The binder covered a surface of β-strands and adjoining loops on translation initiation factor 1A from Saccharolobus islandicus, where nonpolar side chains lay among charged and polar ones. All structures and binding effects described here were computed, not measured.

Target sequence: MPKKDRAQEAPSRDVPKPEEGQTICVVKKMLGGDHLVVLCMDGKERLARIPGKIRKKMWMREGDVVLVGIWDFQPNRCDILYKYGNDEIKRLVNENIISREVIDQLRG

Starting binder sequence: HEEERRRRLRREYERERADAYRGFANLMAYLQGEYDQYARAGASEATLDAVEAQMRMATAEHERDIAEIEALLREVAQ

Computed backbone of the complex, before any changes:
């Protein structure tokens, strides 16, 4: 019975990559509720929000690698758009979207 | 059976409310620390005003979140 592990064609899995106004960050601190502090590849620390209803919760931990959307007029604020899994992080590194060294530096 | 489900939902929403208040307190402490850092560094009045605007936005978001949770609590109380 086929499940996702027979991932079709998707070579597989299109890993989201930063578009204009987006960047990759590492979670540094959980503030509780739907806010957390991230440190991004541009070296900037940002206050991040997990968008969505109260009953929708992302399972976030310090050290997680995330895609964020930076706010237009408050560039020290961002929304969490996606959380990368370990396989996806390897893909980002292999595709030179972010280096392992940068990830390690951001994780500290 | 159904009463047990209502009690579970009420407890869940009560926990969400407590977490929201705790998260709000932590967020406001973070923003206050950011404000104090900018003030010590001699940042412009516009920069300080922007942090204060973020505090007002955080408060408004918190009030909306609490209103939603309390509406859910009223629903399970019926």
């Amino acid at each position: 019975m086929p499940k996702k592990d027979r991932a079709q064609e998707a070579p597989s899995r299109d890993v989201p990559k930063p578009e204009e106004g987006q960047t990759i960050c590492v979670v540094k601190k959980m503030l509780g509720g739907d806010h957390l502090v991230v440190l991004c590849m541009d070296g900037k620390e940002r206050l991040a929000r997990i968008p969505g209803k109260i009953r929708k919760k992302m399972w976030m931990r310090e050290g997680d690698v995330v895609l964020v959307g930076i706010w237009d007029f408050q560039p020290n604020r961002c929304d969490i758009l996606y959380k990368y899994g370990n396989d996806e992080i390897k893909r980002l590194v292999n595709e030179n979207i972010i280096s392992r060294e940068v990830i390690d530096q951001l994780r500290g | 059976h159904e009463e047990e489900r209502r009690r579970r939902l009420r407890r869940e929403y009560e926990r969400e409310r407590a977490d929201a208040y705790r998260g709000f307190a932590n967020l406001m402490a973070y923003l206050q620390g950011e404000y104090d850092q900018y003030a010590r560094a001699g940042a412009s009045e516009a920069t300080l005003d922007a942090v204060e605007a973020q505090m007002r936005m955080a408060t408004a978001e918190h009030e909306r979140d609490i209103a939603e949770i309390e509406a859910l609590l009223r629903e399970v109380a019926q």

On the binder's first helix, Asn26 lay against target Leu31 and hydrogen-bonded to its backbone, Leu27 rested on target His35 and Leu47, and Tyr30 covered target Val37 and Leu47. On the second helix, Gln54 met target Asn76 and Arg77, Met57 contacted target Trp71, and Asp65 touched target Ile54 near the like-charged Asp34. Each mutant was built from and compared with the incumbent, the best design up to that point.

The mutant E16F/N26S/L27D/E34T was predicted to come out far behind the incumbent. It could not be placed reliably on the target, so its contacts were unknown. Shortening Asn26 may have broken the bond to target Leu31, and Asp27 would have brought charge against target Leu47, but neither effect was isolated.

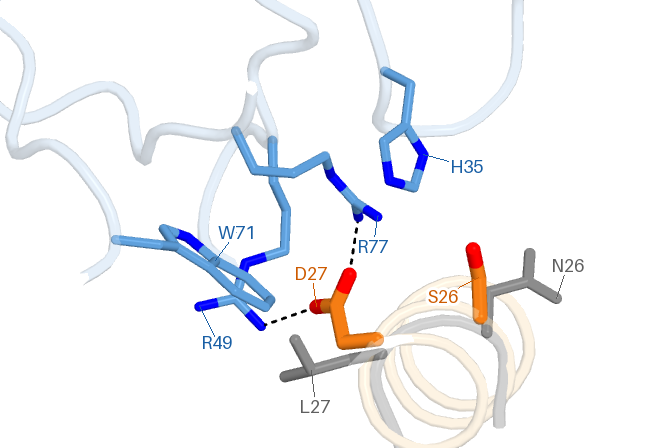
L27D and N26S, with old side chains in gray, new ones in orange, and target His35, Arg49, Trp71 and Arg77 in blue. Throughout, dashed lines are the polar contacts of just the one model drawn; the discussion ignores those that don't recur across predictions.

With D19Q/G23S/E61D/R64A, the modelled complex was less stable, and its geometry was uncertain. Asp19 and Gly23 had grazed the target around Gly33, Glu61 had lightly touched target His35, Trp71 and Arg77, and Arg64 had lacked a regular partner. Such marginal contacts did not explain the loss.

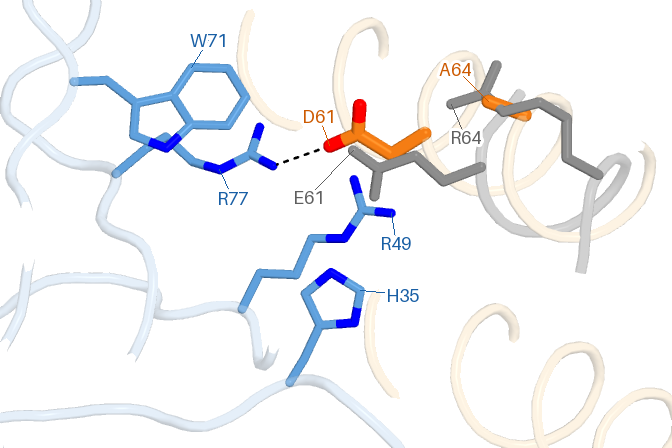
E61D and R64A with target His35, Arg49, Trp71 and Arg77.

When E12R/L27Y/D65E was present, the binder's predicted hold loosened. No dependable arrangement emerged. The substitutions enlarged the side chain facing target His35 and Leu47 and lengthened an acid already near target Asp34, so crowding or repulsion may have contributed.

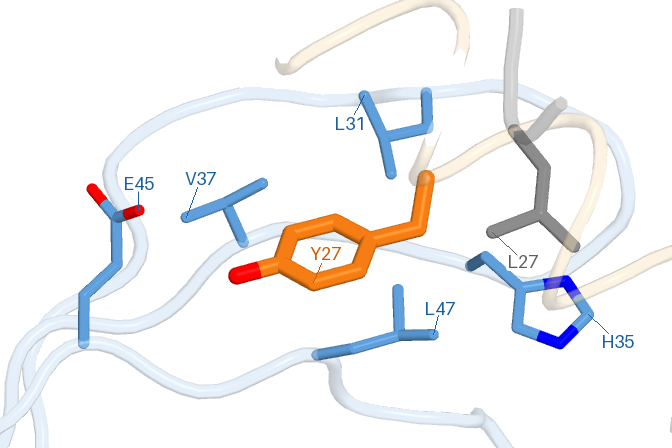
L27Y with target Leu31, His35, Val37, Glu45 and Leu47.

For R22A/N26I/Q54E, computed binding was slightly down. Ile26 contacted target Lys29 and Leu31 but lacked the amide that had bonded to the Leu31 backbone. Glu54 exchanged a hydrogen bond to target Asn76 for a salt bridge with Arg77. The binder shifted, and Asp19 paired with target Lys57, but the gains apparently fell short of the losses.

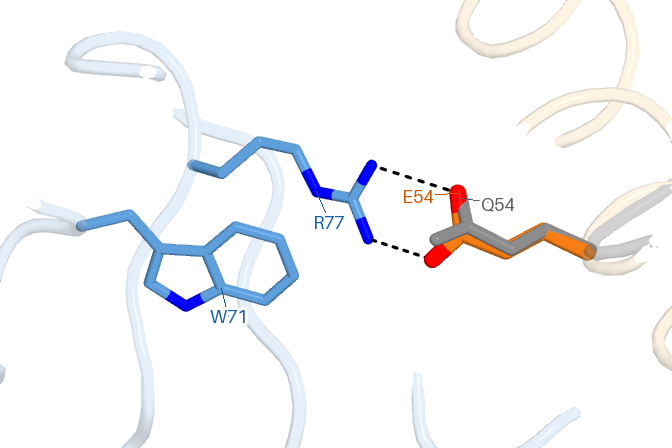
Q54E with target Trp71 and Arg77.

The L27D/M57E/D65I mutant showed much poorer predicted binding and no trustworthy placement. Acids replaced both the leucine on target His35 and Leu47 and the methionine on target Trp71. Burying carboxylates is costly because they must shed water, which offered a plausible reason.

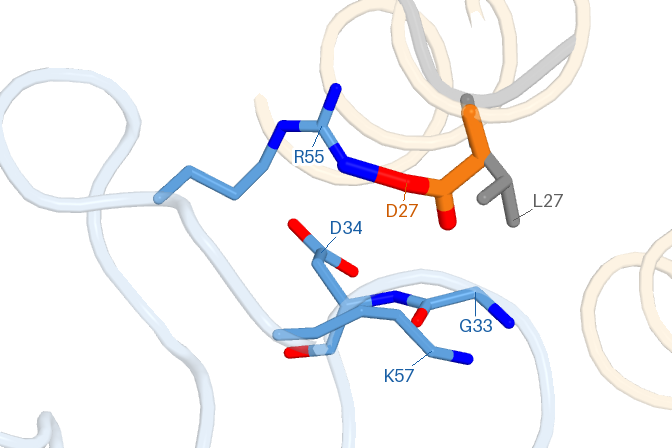
L27D with target Gly33, Asp34, Arg55 and Lys57.

L27Q/L31V/I69P was expected to fall behind the incumbent. Its contacts could not be assigned. Glutamine made position 27 polar, and valine shortened a binder residue that had skimmed target Leu47. Ile69 had made no consistent contact, but proline there could have disrupted the second helix.

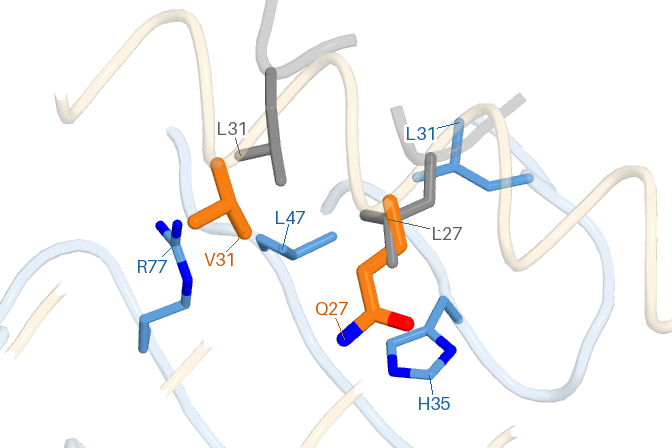
Binder L27Q and L31V with target Leu31, His35, Leu47 and Arg77.

Once the binder acquired G23S/H62F/D65E/I66M, the complex was predicted to be less stable. Gly23 had sat by target residues 31–33 and Asp65 by target Asp34 and Ile54, while His62 and Ile66 had been unengaged. Without a reliable new structure, the cause remained open.

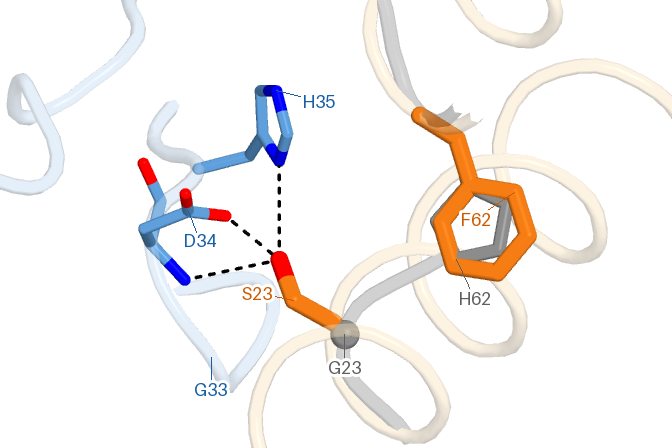
G23S and H62F with target Gly33, Asp34 and His35.

With G23S/L27Y/Q54I in place, the modelled hold stayed about the same, and the incumbent was kept. In a shifted complex, Ser23 hydrogen-bonded to the backbone of target Leu31 and Gly32, and Tyr27 spread over target Leu31, Val37 and Leu47. Against this, Ile54 could not hydrogen-bond to target Asn76, and binder Asn26 lost its backbone bond. Tyrosine could thus fit at position 27 in some settings.

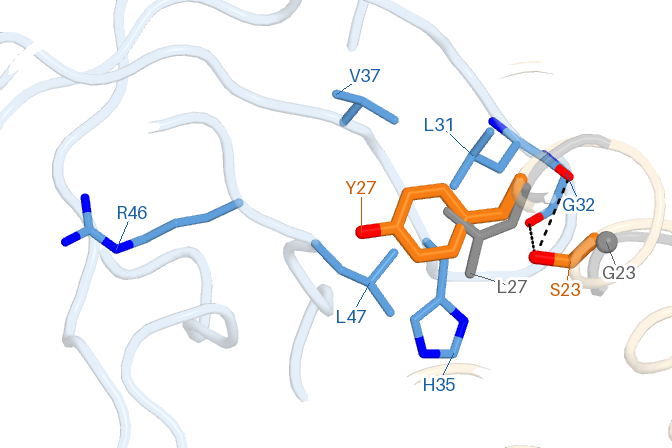
L27Y and G23S with target Leu31, Gly32, His35, Val37 and Leu47.

The prediction for G23E/E34L/I69Y was that binding was sharply down. No credible docking resulted. Gly23 had lain close to target Leu31, Gly32 and Gly33, where a long, charged side chain may not have fitted, although the accompanying substitutions could also have mattered.

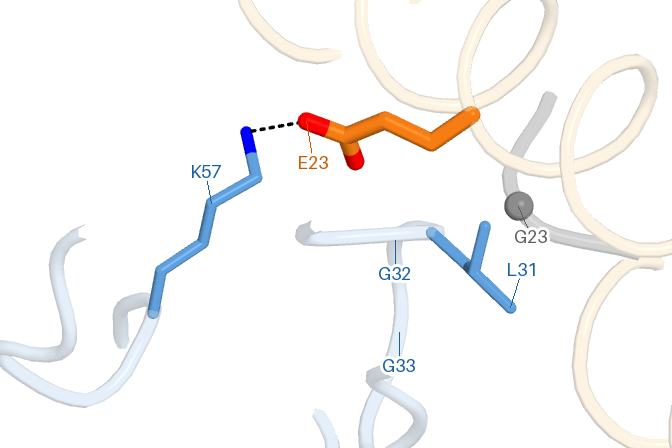
G23E with target Leu31, Gly32, Gly33 and Lys57.

The Y13W/E34T/Q54S/L72E mutant showed poorer computed binding, with an unresolved interface. Serine may have been too short to reproduce the contacts of Gln54 with target Asn76 and Arg77. The other replaced residues had only brushed target Arg55 or Asn76.

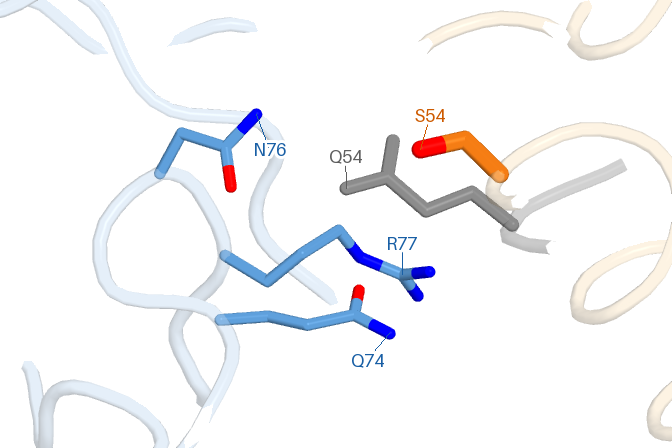
Q54S with target Gln74, Asn76 and Arg77.

Y21R/A25V/E63R/A77S was predicted to come out ahead and became the incumbent. None of these positions engaged the target consistently before or after, so direct contacts did not explain the gain. An indirect effect on the binder's helices or overall charge was possible.

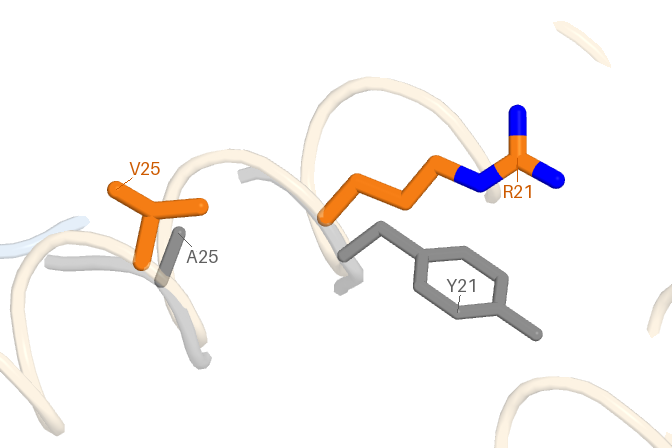
Y21R and A25V, with no target residue near enough to draw.

Adding E61H/D65E made the modelled complex far less stable and left its arrangement in doubt. In the new incumbent, Glu61 had lain near target Asp34, and Asp65 had formed a salt bridge with target Lys53. Any relief of repulsion at position 61 was apparently outweighed, perhaps by a poorly fitting histidine or a disturbed bridge.

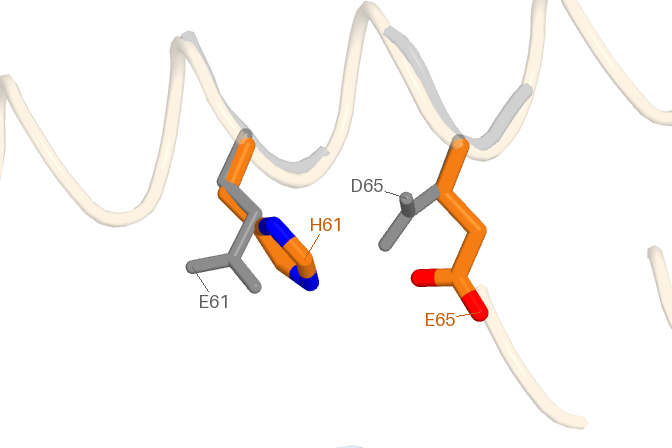
E61H and D65E, with no target residue within drawing range.

Given D19A/G23S/Q54E, the predicted hold was essentially unchanged, and the mutant was set aside. Ala19 gave up a hydrogen bond to the backbone of target Gly33, while Ser23 supplied one and touched target Gly32. Glu54 traded a hydrogen bond to target Gln74 for a salt bridge with Arg77, and binder Tyr30 lost its bond to target Glu45. These exchanges seemed to cancel.

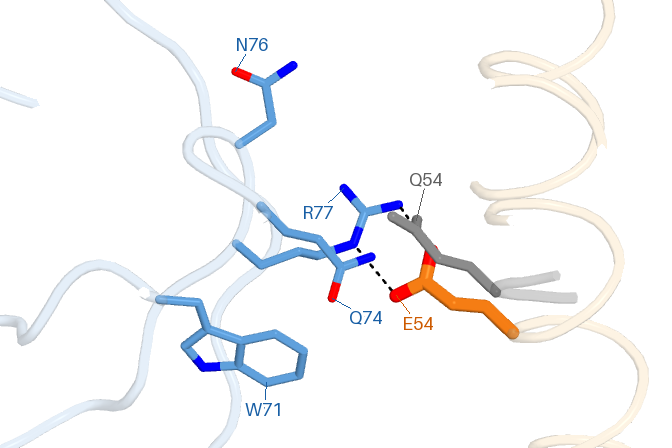
Q54E with target Trp71, Gln74, Asn76 and Arg77.

For H1S/L27V, computed binding was up, and both substitutions were carried forward. Val27 kept leucine's contacts with target His35 and Leu47, while position 1 remained unengaged. Binder Glu16 and Ile69 now reached target Ile54, and Asp19 met target Gly32. The smaller nonpolar side chain may have let the helices settle closer, though it was not tested alone.

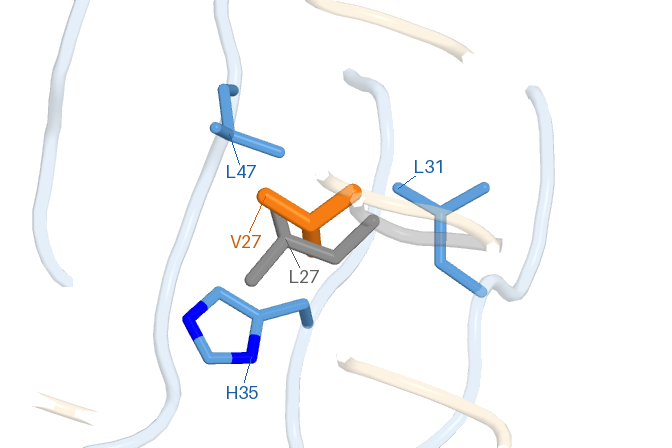
L27V with target Leu31, His35 and Leu47.

The R15F/E34Q/M57E/R64A mutant showed slightly poorer predicted binding. Met57 had rested on target Trp71, whereas Glu57 hydrogen-bonded to target Gln74, perhaps an inadequate replacement for nonpolar contact. The other substituted positions remained peripheral. Binder Glu12 gained a salt bridge with target Lys57, but Glu16 left target Ile54 and approached the like-charged Asp34.

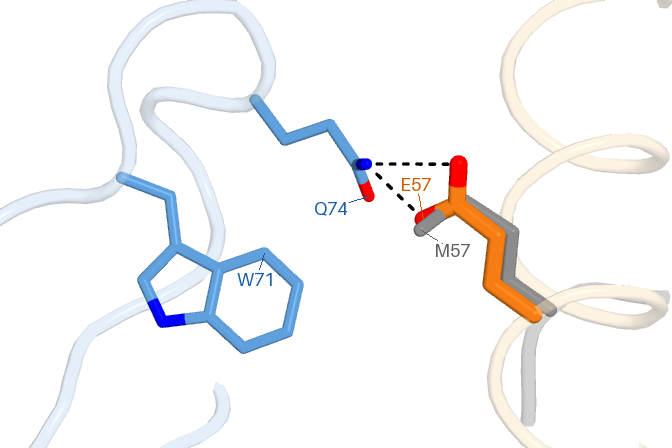
M57E with target Trp71 and Gln74.

E16I/Q54S was expected to come out about level with the incumbent and was not retained. Ile16 touched target Ile54 as glutamate had. Ser54 hydrogen-bonded to target Gln74 instead of Asn76, which binder Tyr38 took up, and binder Glu68 paired with target Arg55. Other residues thus appeared to compensate for the shorter side chain.

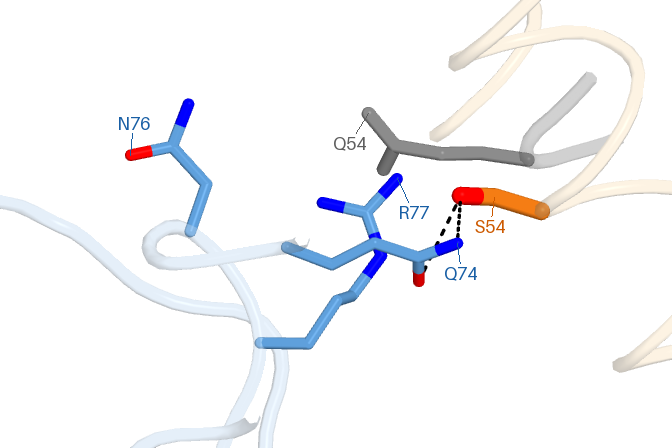
Q54S with target Gln74, Asn76 and Arg77.

With E34Q/E52R/A58L, the complex was predicted to be more stable, and this mutant became the incumbent. Ala58 had made no lasting contact, but Leu58 reached target Leu47 and Arg77, whose long aliphatic stem can support nonpolar packing. Gln34 and Arg52 had no regular partners, making leucine the likeliest, though unproven, contributor. The binder shifted, bringing Tyr30 against target Glu45 and releasing the recently gained contacts with target Ile54 and Gly32.

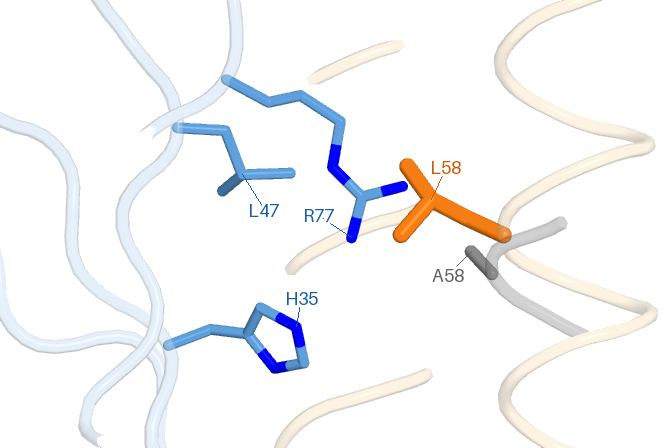
A58L with target His35, Leu47 and Arg77.

In the presence of A20S/R22T, the modelled hold hardly changed, so the incumbent stood. Positions 20 and 22 still only skirted target Gly33 and Leu31, respectively. Binder Glu12 and Asp19 gained contact with target Lys56 and Gly33, possibly offset by Asp65 approaching target Asp34.

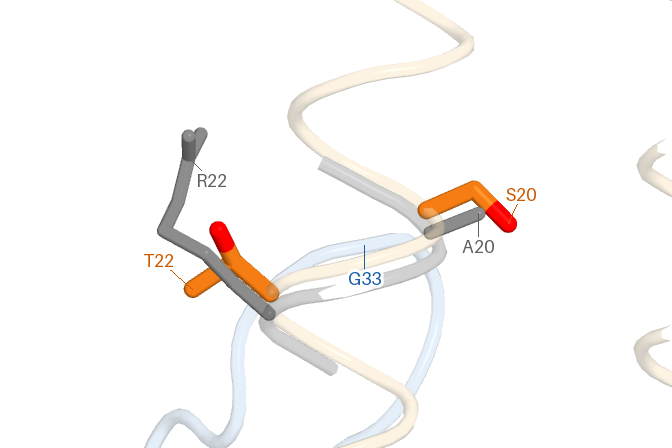
A20S and R22T with target Gly33.

For F24Q/Y38K/H62F, predicted binding was up, and the substitutions were kept. Unlike the histidine it replaced, Phe62 lay against target His35, whose flat ring suits an aromatic partner, and binder Asp19 regained target Gly32. Positions 24 and 38 remained unengaged. The ring contact probably helped, but H62F had also appeared in an earlier losing combination and was never isolated.

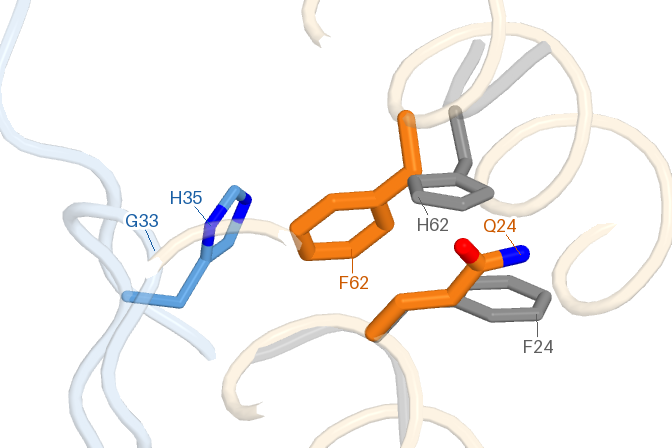
H62F and F24Q with target Gly33 and His35.

This mutant was the best design overall and was predicted to bind far better than the start, through a confidently modelled interface. It carried H1S, Y21R, F24Q, A25V, L27V, E34Q, Y38K, E52R, A58L, H62F, E63R and A77S.

Final binder sequence: SEEERRRRLRREYERERADARRGQVNVMAYLQGQYDQKARAGASEATLDAVRAQMRMLTAEFRRDIAEIEALLREVSQ

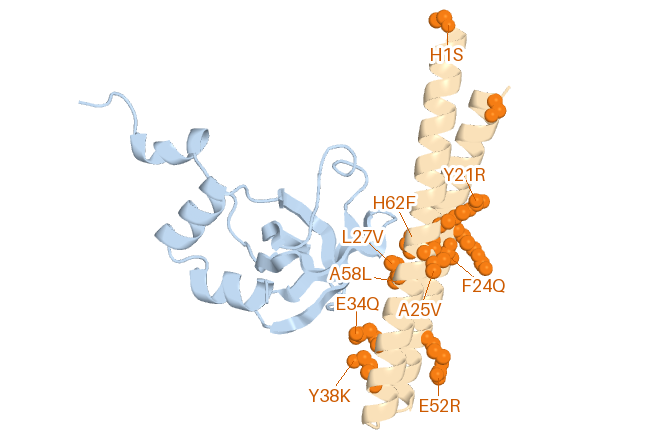
The final complex, with the target in pale blue, the binder in pale orange and side chains differing from the start as orange spheres.

Overall, the predictions favored nonpolar coverage of target Leu31, His35, Val37 and Leu47. The binder supplied this with a compact aliphatic residue at 27, leucine at 58 and aromatic rings at 30 and 62, with methionine at 57 alongside target Gln74. Around this core, the favored design kept hydrogen-bonding side chains: Asp19 and Asn26 for the backbone of target Gly33 and Leu31, and Gln54 for target Gln74 and Asn76, although position 54 tolerated alternatives in some combinations. Binder Glu12 and Glu61 provided acidic partners for target Lys56 and Arg77.

The predictions disfavored combinations that put aspartate or glutamine at binder position 27, glutamate at 23, 57 or 65, or proline within the second helix, as well as those that replaced Asn26 or Glu61. Because every mutant carried several substitutions, these preferences remained inferences about individual positions.